Interviewer: The target is an intracellular sulfur oxidation DsrE/DsrF family protein from Hyphomicrobiales.

Target sequence: MKRNLAACAMACIHLAITIPLSTPALAQDLNASGLHIDVPVKVRDSRVAFNMDHLAFNGDQSIGLTYMQLMLKNYRASGAKLEIIAVFHGAIGYLLLDDAAYNRARKTNRGNPYKDEILDLQKQGVRFEECGQTARNNGWVNADLIPGVLVNSGANLRLVQLQQDGFAEIHP

Starting minibinder: MLELYAEALGIDIPVTYDPDDPDELDRRLARLYDQLEDPAERRRFVEAVRELAREYEGNAGLHSAAISFLKKS

Predicted complex (target, then binder):
Amino acid sequence: MKRNLAACAMACIHLAITIPLSTPALAQDLNASGLHIDVPVKVRDSRVAFNMDHLAFNGDQSIGLTYMQLMLKNYRASGAKLEIIAVFHGAIGYLLLDDAAYNRARKTNRGNPYKDEILDLQKQGVRFEECGQTARNNGWVNADLIPGVLVNSGANLRLVQLQQDGFAEIHP
Amino acid sequence: MLELYAEALGIDIPVTYDPDDPDELDRRLARLYDQLEDPAERRRFVEAVRELAREYEGNAGLHSAAISFLKKS
């Protein structure tokens, strides 16, 4: 059951996101000890939907939340704008629960140990959405969710809408 | 300190923690515990944490976090 945070960072490298590298990509290549980048990626203004629908962890870390943090860091370094909407549904839907509902759903008494990371990502501009159908299926109401989490009418239709609006999709 | 914990539990996590966030280790333990759904696996995890608390009593941060986790388990 062990997950590895270092592997998550390496998985982000293998994600093959087509984000253009900012200038100066040549300076980074010249400074790489033994590593040469054959396919530089130029980072440009992007809108990205995260489709969060299954249990994907590296050790104690959510792979999807980690990817959001890495993308925000990369875009800040490049100066490009990034809009992230994270749509949660299915087996991972419980991750957006506030402490009381999280304790019931996970049979624990410590609160949601992902809450602070999610709140921090919200402060960085990530919008988190819970699938309304997932919430209904589990008996969750809006007050059960971490403050600031929005409820959409259904994740699948929302993801189609986002793609039609020009969002790229990452499915971690 | 997290390095000893990671090695003993067989997980690869960052070996440093923020001394201004005393709950970081407790939060990481809770995340790992919550991923286990089998009660038998949860019991083994708690026993592993208890063993670590005894072995590393001289490491105040590790010991405090393990005790905090164990009190809620």
């Amino acid at each position: 059951m062990k997950r590895n945070l270092a592997a998550c960072a390496m998985a982000c490298i293998h994600l093959a996101i087509t984000i253009p590298l900012s200038t100066p990509a040549l300076a980074q290549d010249l400074n790489a000890s033994g590593l040469h980048i054959d396919v530089p990626v130029k980072v440009r203004d992007s809108r990205v939907a995260f489709n969060m629908d299954h249990l994907a962890f590296n050790g104690d870390q959510s792979i999807g939340l980690t990817y959001m943090q890495l993308m925000l860091k990369n875009y800040r370094a490049s100066g490009a704008k990034l809009e992230i909407i994270a749509v949660f549904h299915g087996a991972i839907g419980y991750l957006l629960l506030d402490d009381a509902a999280y304790n019931r759903a996970r049979k624990t008494n410590r609160g949601n140990p992902y809450k602070d990371e999610i709140l921090d990502l919200q402060k960085q501009g990530v919008r988190f959405e819970e699938c309304g159908q997932t919430a209904r299926n589990n008996g969750w109401v809006n007050a059960d969710l971490i403050p600031g989490v929005l409820v959409n009418s259904g994740a699948n239709l929302r993801l189609v809408q986002l793609q039609q609006d020009g969002f790229a999709e990452i499915h971690p | 300190m997290l390095e000893l914990y990671a090695e003993a539990l067989g997980i690869d996590i960052p070996v440093t923690y923020d001394p201004d966030d005393p709950d970081e280790l407790d939060r990481r333990l809770a995340r790992l515990y919550d991923q286990l759904e089998d009660p038998a696996e949860r019991r083994r995890f708690v026993e592993a944490v208890r063993e670590l608390a005894r072995e590393y009593e001289g490491n105040a941060g590790l010991h405090s976090a393990a005790i905090s986790f164990l009190k809620k388990s």

All structures and binding outcomes here are computed estimates, and none has been measured.

The first design is I13E+R27F+L32R+Q35H. What do those binder residues touch, and how does it fare?

Designer: Ile13, on the second strand, grazes the target's Asp60. From the first helix, Arg27 rests on target Pro113, Leu32 lies against target Gly59 and Asp60, and Gln35 meets target Phe57 while hydrogen-bonding to the Gly59 backbone. Predicted binding is far weaker, with no reliable placement on the target. No single swap can be blamed, and the starting design remains our reference, the best so far.

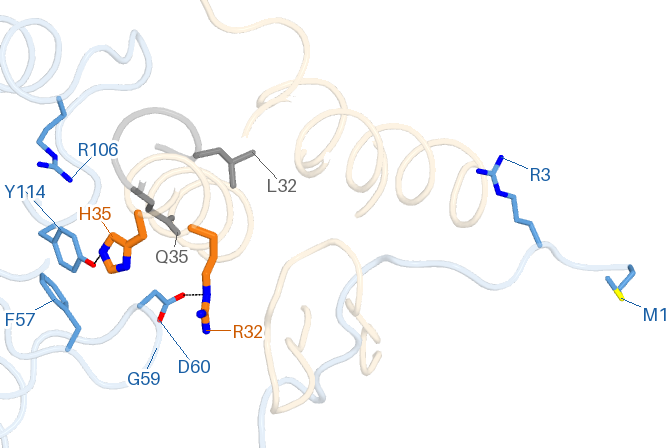
Q35H and L32R near target Phe57, Gly59 and Asp60, with old side chains gray, new ones orange and target residues blue. Here and below, any dashes link polar atoms that lie close in one sampled model; the text follows the consensus of the predictions, so the two can differ.

Interviewer: What about R27D alone?

Designer: The arginine resting on target Pro113 becomes a short, negative aspartate. Predicted affinity falls sharply, and no trustworthy complex emerges. Aspartate probably lacks the reach to cover the proline, and the target's nearby Asp116 may repel it.

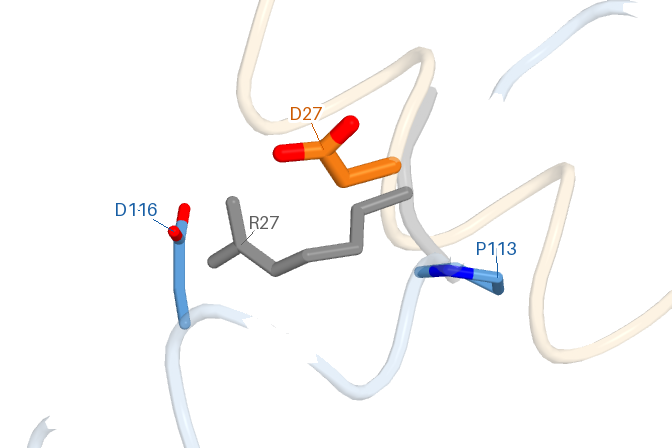
R27D laid onto the reference pose, with target Pro113 and Asp116.

Interviewer: How does D12Y do?

Designer: The binder's Asp12 sits on the second strand without a lasting target contact. Tyrosine there is predicted to be severely damaging, leaving the binder's position uncertain. The contacts don't explain this loss, and the aspartate stays.

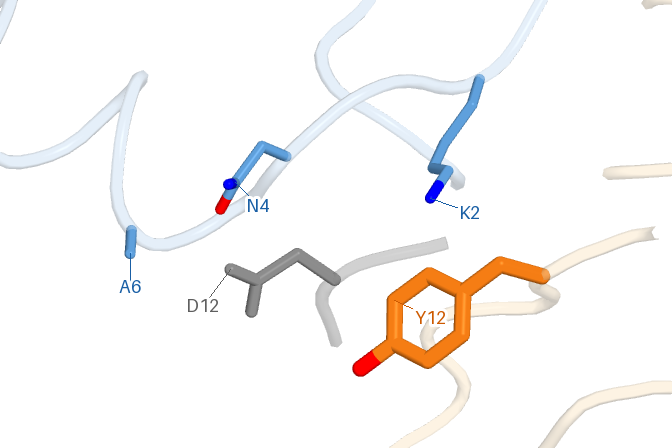
D12Y laid onto the reference pose, with target Lys2, Asn4 and Ala6.

Interviewer: And R28N, in the first helix?

Designer: The binder's Arg28 lies against target Asp60 and forms a salt bridge with it. This design is far inferior by the score and has no dependable pose. Asparagine is neutral and much shorter, so it likely gives up both the charge pairing and the packing.

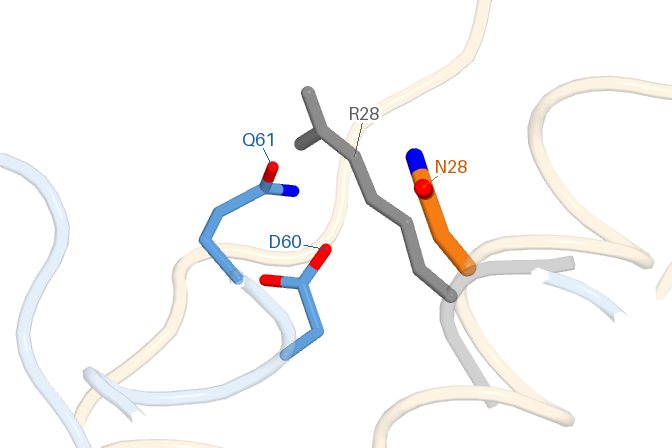
R28N laid onto the reference pose, with target Asp60 and Gln61.

Interviewer: What happens with L2K+R54E+S73D?

Designer: The binder's Leu2, on the first strand, and Arg54, in the second helix, have no regular target partner. Its terminal Ser73 hydrogen-bonds to target Arg110. Predicted binding is much weaker than the reference's. The complex is too uncertain to read new contacts from, and since every swap alters charge, I can't single one out.

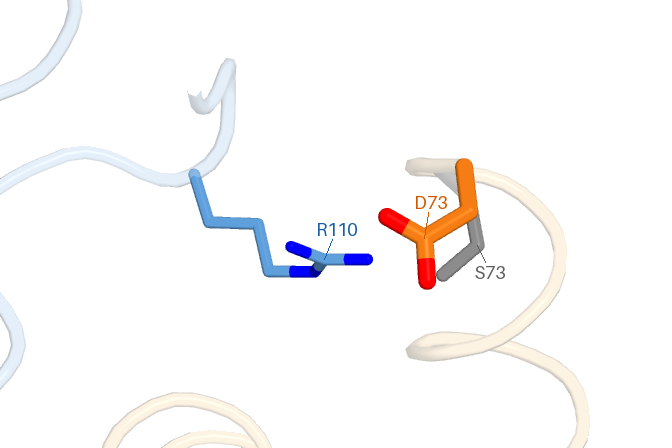
S73D laid onto the reference pose, with target Arg110.

Interviewer: And Q35L+L36M+F69E?

Designer: The binder's Gln35 touches target Phe57 and bonds to the Gly59 backbone, while its neighbour Leu36 makes no consistent contact. Phe69, in the binder's third helix, leans on target Arg110 and hydrogen-bonds to it through its own backbone. Predicted affinity falls, so the reference stands.

Leu35 meets target Phe57 and Asp60, but its side chain cannot hydrogen-bond, and neither Met36 nor Glu69 engages the target. The binder shifts, gaining among other contacts a salt bridge from Arg27 to target Asp116, while its Leu32 leaves target Gly59 and its Lys72 comes off target Arg110. Losing the glutamine's bond and the aromatic ring plausibly outweighs the gains.

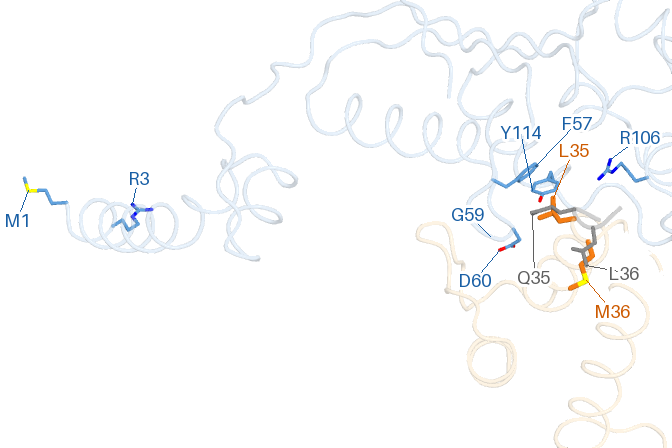
Q35L and L36M with target Phe57, Gly59, Asp60 and Arg106.

Interviewer: How about R31I+Q35R+L36M?

Designer: Alongside the same Gln35 and Leu36, this changes Arg31 in the binder's first helix. That arginine nestles against the target's Asp60, Pro113 and Tyr114, bonds to the Pro113 backbone and pairs with Glu117. The combination is predicted to be highly damaging, with no credible docking. Isoleucine cannot supply those polar interactions, which is a likely cause, though the other swaps may contribute.

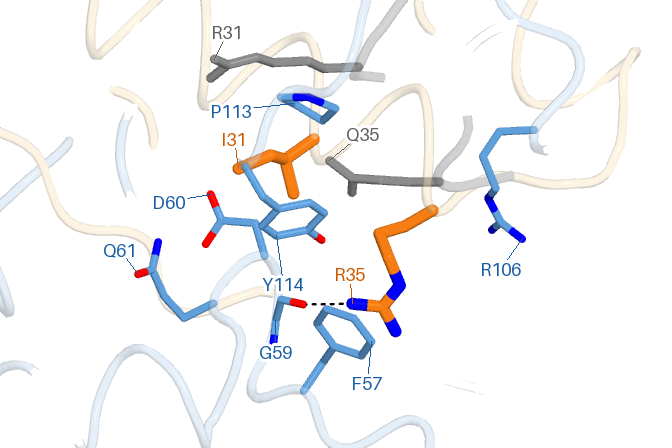
R31I and Q35R with target Phe57, Gly59, Asp60, Pro113 and Tyr114.

Interviewer: What does I13E do by itself?

Designer: The binder's Ile13 only brushes target Asp60. The swap is predicted to be tolerated, with about the same result as the reference, and isn't kept. The pose moves and the glutamate finds no stable partner. This suggests that the first design's trouble came mainly from its helix swaps.

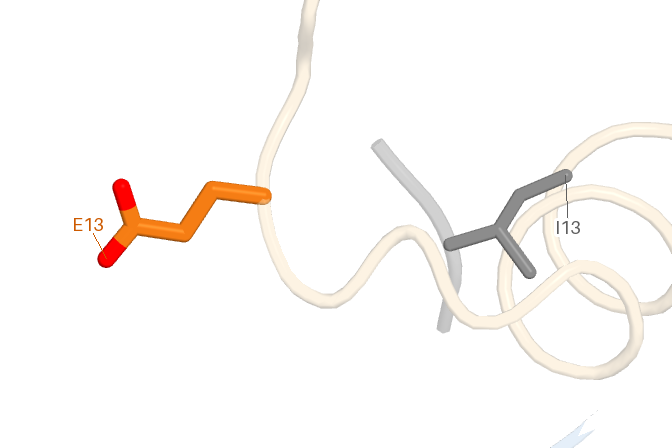
I13E, with the old binder laid onto the new pose.

Interviewer: Next is E3R+L9N+E24D+A65G. Where do these sit?

Designer: The binder's Glu3 is on the first strand, Leu9 in a loop, Glu24 in the first helix and Ala65 in the third, all without persistent target contacts. Predicted binding is stronger, and this becomes the reference, with all four swaps carried forward. The pose shifts, but the new residues don't hold the target either, so the contacts leave the gain unexplained.

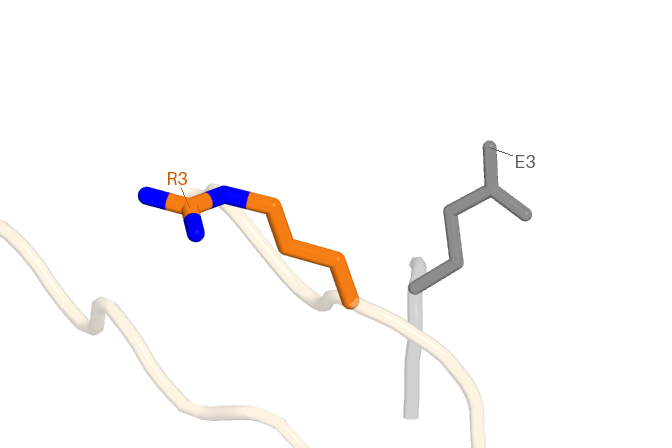
A close-up of E3R on the binder.

Interviewer: From there, what does R28F+A30M+F69Y give?

Designer: The binder's Arg28 pairs with target Asp60, its Ala30 in the first helix sits on target Pro113, and its Phe69 lies against target Arg110. Predicted affinity falls steeply, and the binder has no convincing placement. Phenylalanine, like asparagine earlier, cannot keep the salt bridge at position 28. Methionine might also crowd the proline, but these effects aren't separated.

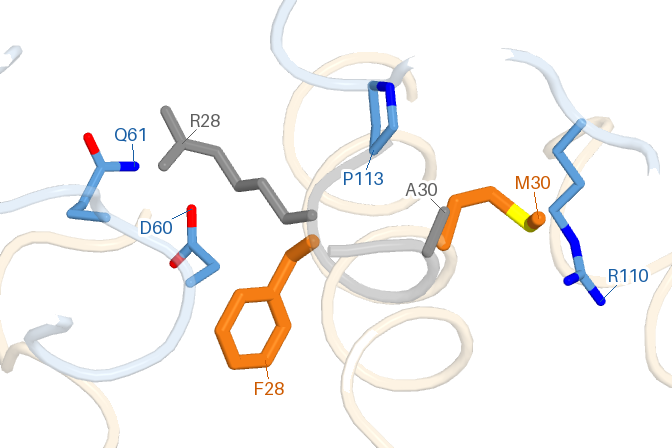
R28F and A30M laid onto the reference pose, with target Asp60, Arg110 and Pro113.

Interviewer: And R27N?

Designer: The binder's Arg27 still rests on target Pro113, and this time its replacement is neutral. The design is far inferior by the score, with an unresolved binding mode. Since asparagine and aspartate both fare badly, repulsion alone seems insufficient as an explanation. Arginine's length, its positive charge near target Asp116, or both probably matter.

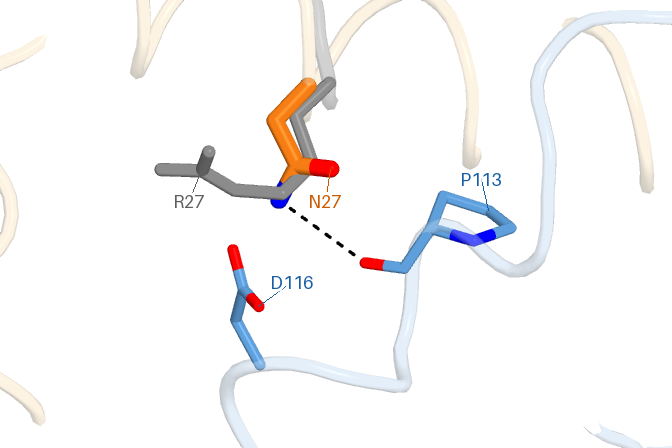
R27N with target Pro113 and Asp116.

Interviewer: What about R54E on its own?

Designer: Arg54, in the binder's second helix, has no sustained contact with the target. Predicted affinity is essentially unchanged, and the reference keeps its arginine. The pose shifts, with glutamate equally unengaged. That points toward L2K or S73D in the earlier triple swap, although the reference has changed since.

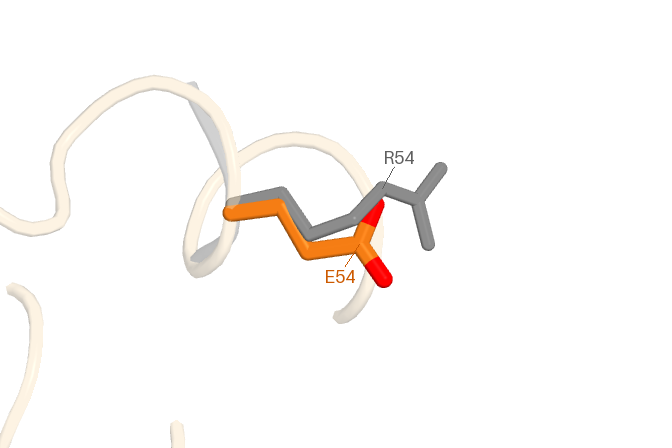
R54E, with the old binder laid onto the new pose.

Interviewer: How does R28F+R31F+E37M fare?

Designer: All three binder residues form salt bridges: Arg28 with target Asp60, Arg31 with target Asp60 and Glu117, and Glu37, in the loop after the first helix, with target Arg106. Predicted binding is far weaker, and no arrangement can be trusted. Hydrophobic side chains presumably leave those target charges without partners, though each swap's share is unknown.

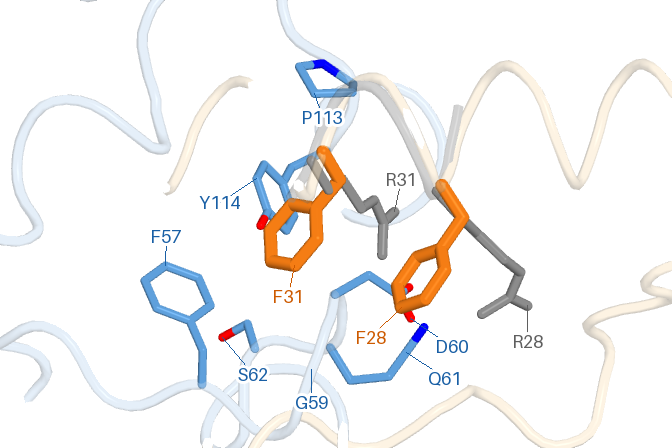
R31F and R28F laid onto the reference pose, with target Asp60, Pro113 and Tyr114.

Interviewer: And P14D?

Designer: Pro14, on the binder's second strand, just skims target Asp60. The swap is predicted to be advantageous and joins the reference. The binder repositions, yet Asp14 makes no lasting contact. Removing proline may let the strand adopt a better shape, but the contacts themselves offer no explanation.

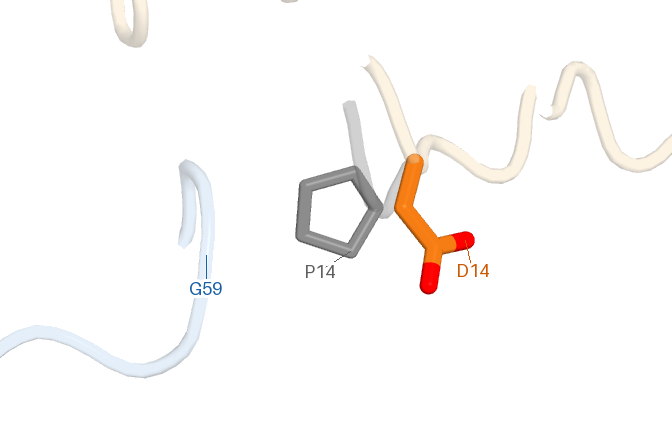
P14D with target Gly59.

Interviewer: What comes of D23K+E41R+S73D?

Designer: The binder's Asp23 and Glu41, in the first and second helices, have no regular target partners, while its Ser73 hydrogen-bonds to target Arg110. Predicted affinity rises, and all three swaps enter the reference.

Asp73 now forms a salt bridge with that arginine, whereas Lys23 and Arg41 stay unengaged. The binder's Asp34 trades a backbone hydrogen bond to target Arg106 for packing and a salt bridge, and its Gln35 gains a hydrogen bond to target Tyr114. Better charge pairing is a plausible reason, though S73D is never tested alone. Its presence here also makes L2K the likelier suspect in L2K+R54E+S73D.

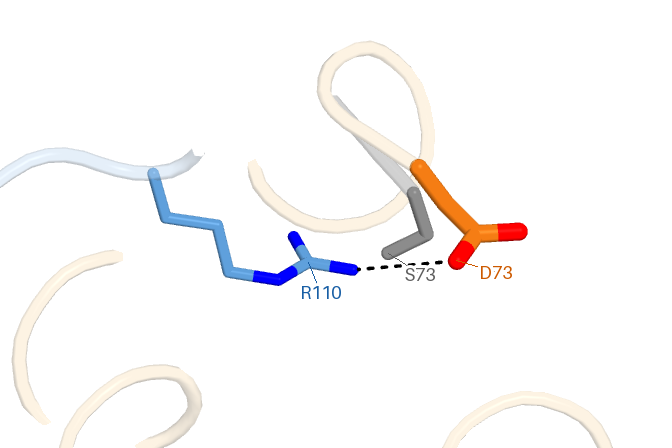
S73D with target Arg110, the old binder laid onto the new pose.

Interviewer: And A6E+R31K+E37A+Y56K?

Designer: The binder's Ala6, on the first strand, has no firm contact, and its loop residue Tyr56 grazes the target's Ile13. Its Arg31 bridges target Asp60 and Glu117 and bonds to the Pro113 backbone, while its Glu37 pairs with target Arg106. This design is far inferior by the score and is dropped.

The binder adopts a different pose. Lys31 still touches target Asp60, Pro113 and Tyr114, but without the salt bridges or backbone bond, and the other new residues make no steady contacts. Positive charge alone may not replace arginine's broad hydrogen-bonding tip, although losing Glu37 could matter too.

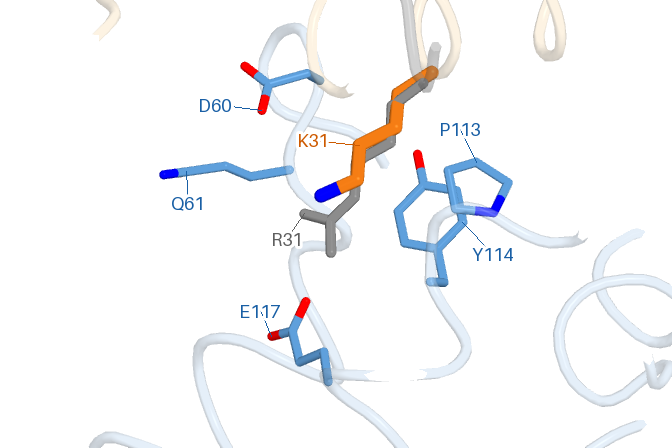
R31K with target Asp60, Pro113, Tyr114 and Glu117.

Interviewer: Which design is best overall?

Designer: It is the one carrying E3R+L9N+P14D+D23K+E24D+E41R+A65G+S73D. Its predicted binding is far stronger than the starting design's, and its interface is modelled with confidence.

Final sequence: MLRLYAEANGIDIDVTYDPDDPKDLDRRLARLYDQLEDPARRRRFVEAVRELAREYEGNAGLHSGAISFLKKD

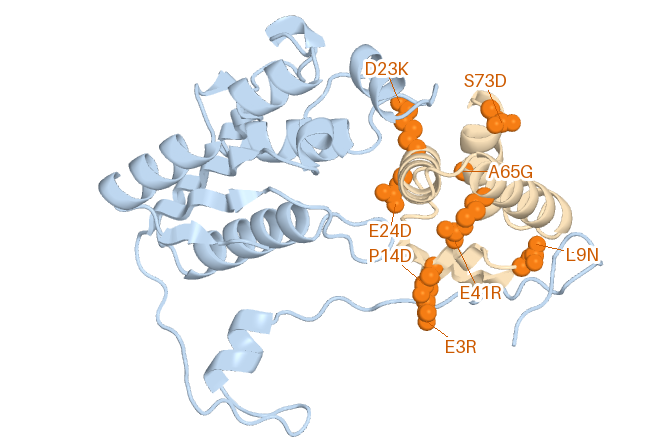
The whole final complex, with the target pale blue, the binder pale orange and side chains that differ from the start as orange spheres.

Interviewer: So what does this target want from a binder?

Designer: The predictions favor a first helix that offers arginines to the target's acidic residues. In the final model, binder Arg27 pairs with Asp116, Arg28 with Asp60, and Arg31 with Asp60 and Glu117. Single swaps support arginine at 27 and 28, while the case for 31 rests on contacts and combined swaps. The same helix keeps a small Ala30 against target Pro113, a hydrophobic Leu32 against target Gly59 and Asp60, and a polar Gln35 bonding to target Gly59 and Tyr114.

The target's arginines appear to suit acidic partners, with binder Asp34 and Glu37 facing Arg106, and binder Asp73 facing Arg110. The binder's aromatic Tyr33 and Phe69 also lie against Arg110, and its Leu2 meets target Ile17.

The predictions argue against short or hydrophobic replacements for the helix arginines, against tyrosine at binder position 12 and, less certainly, against lysine at 2 or 31. They favor preserving the charged core and exploring its edges, with care even at positions that show no direct contact.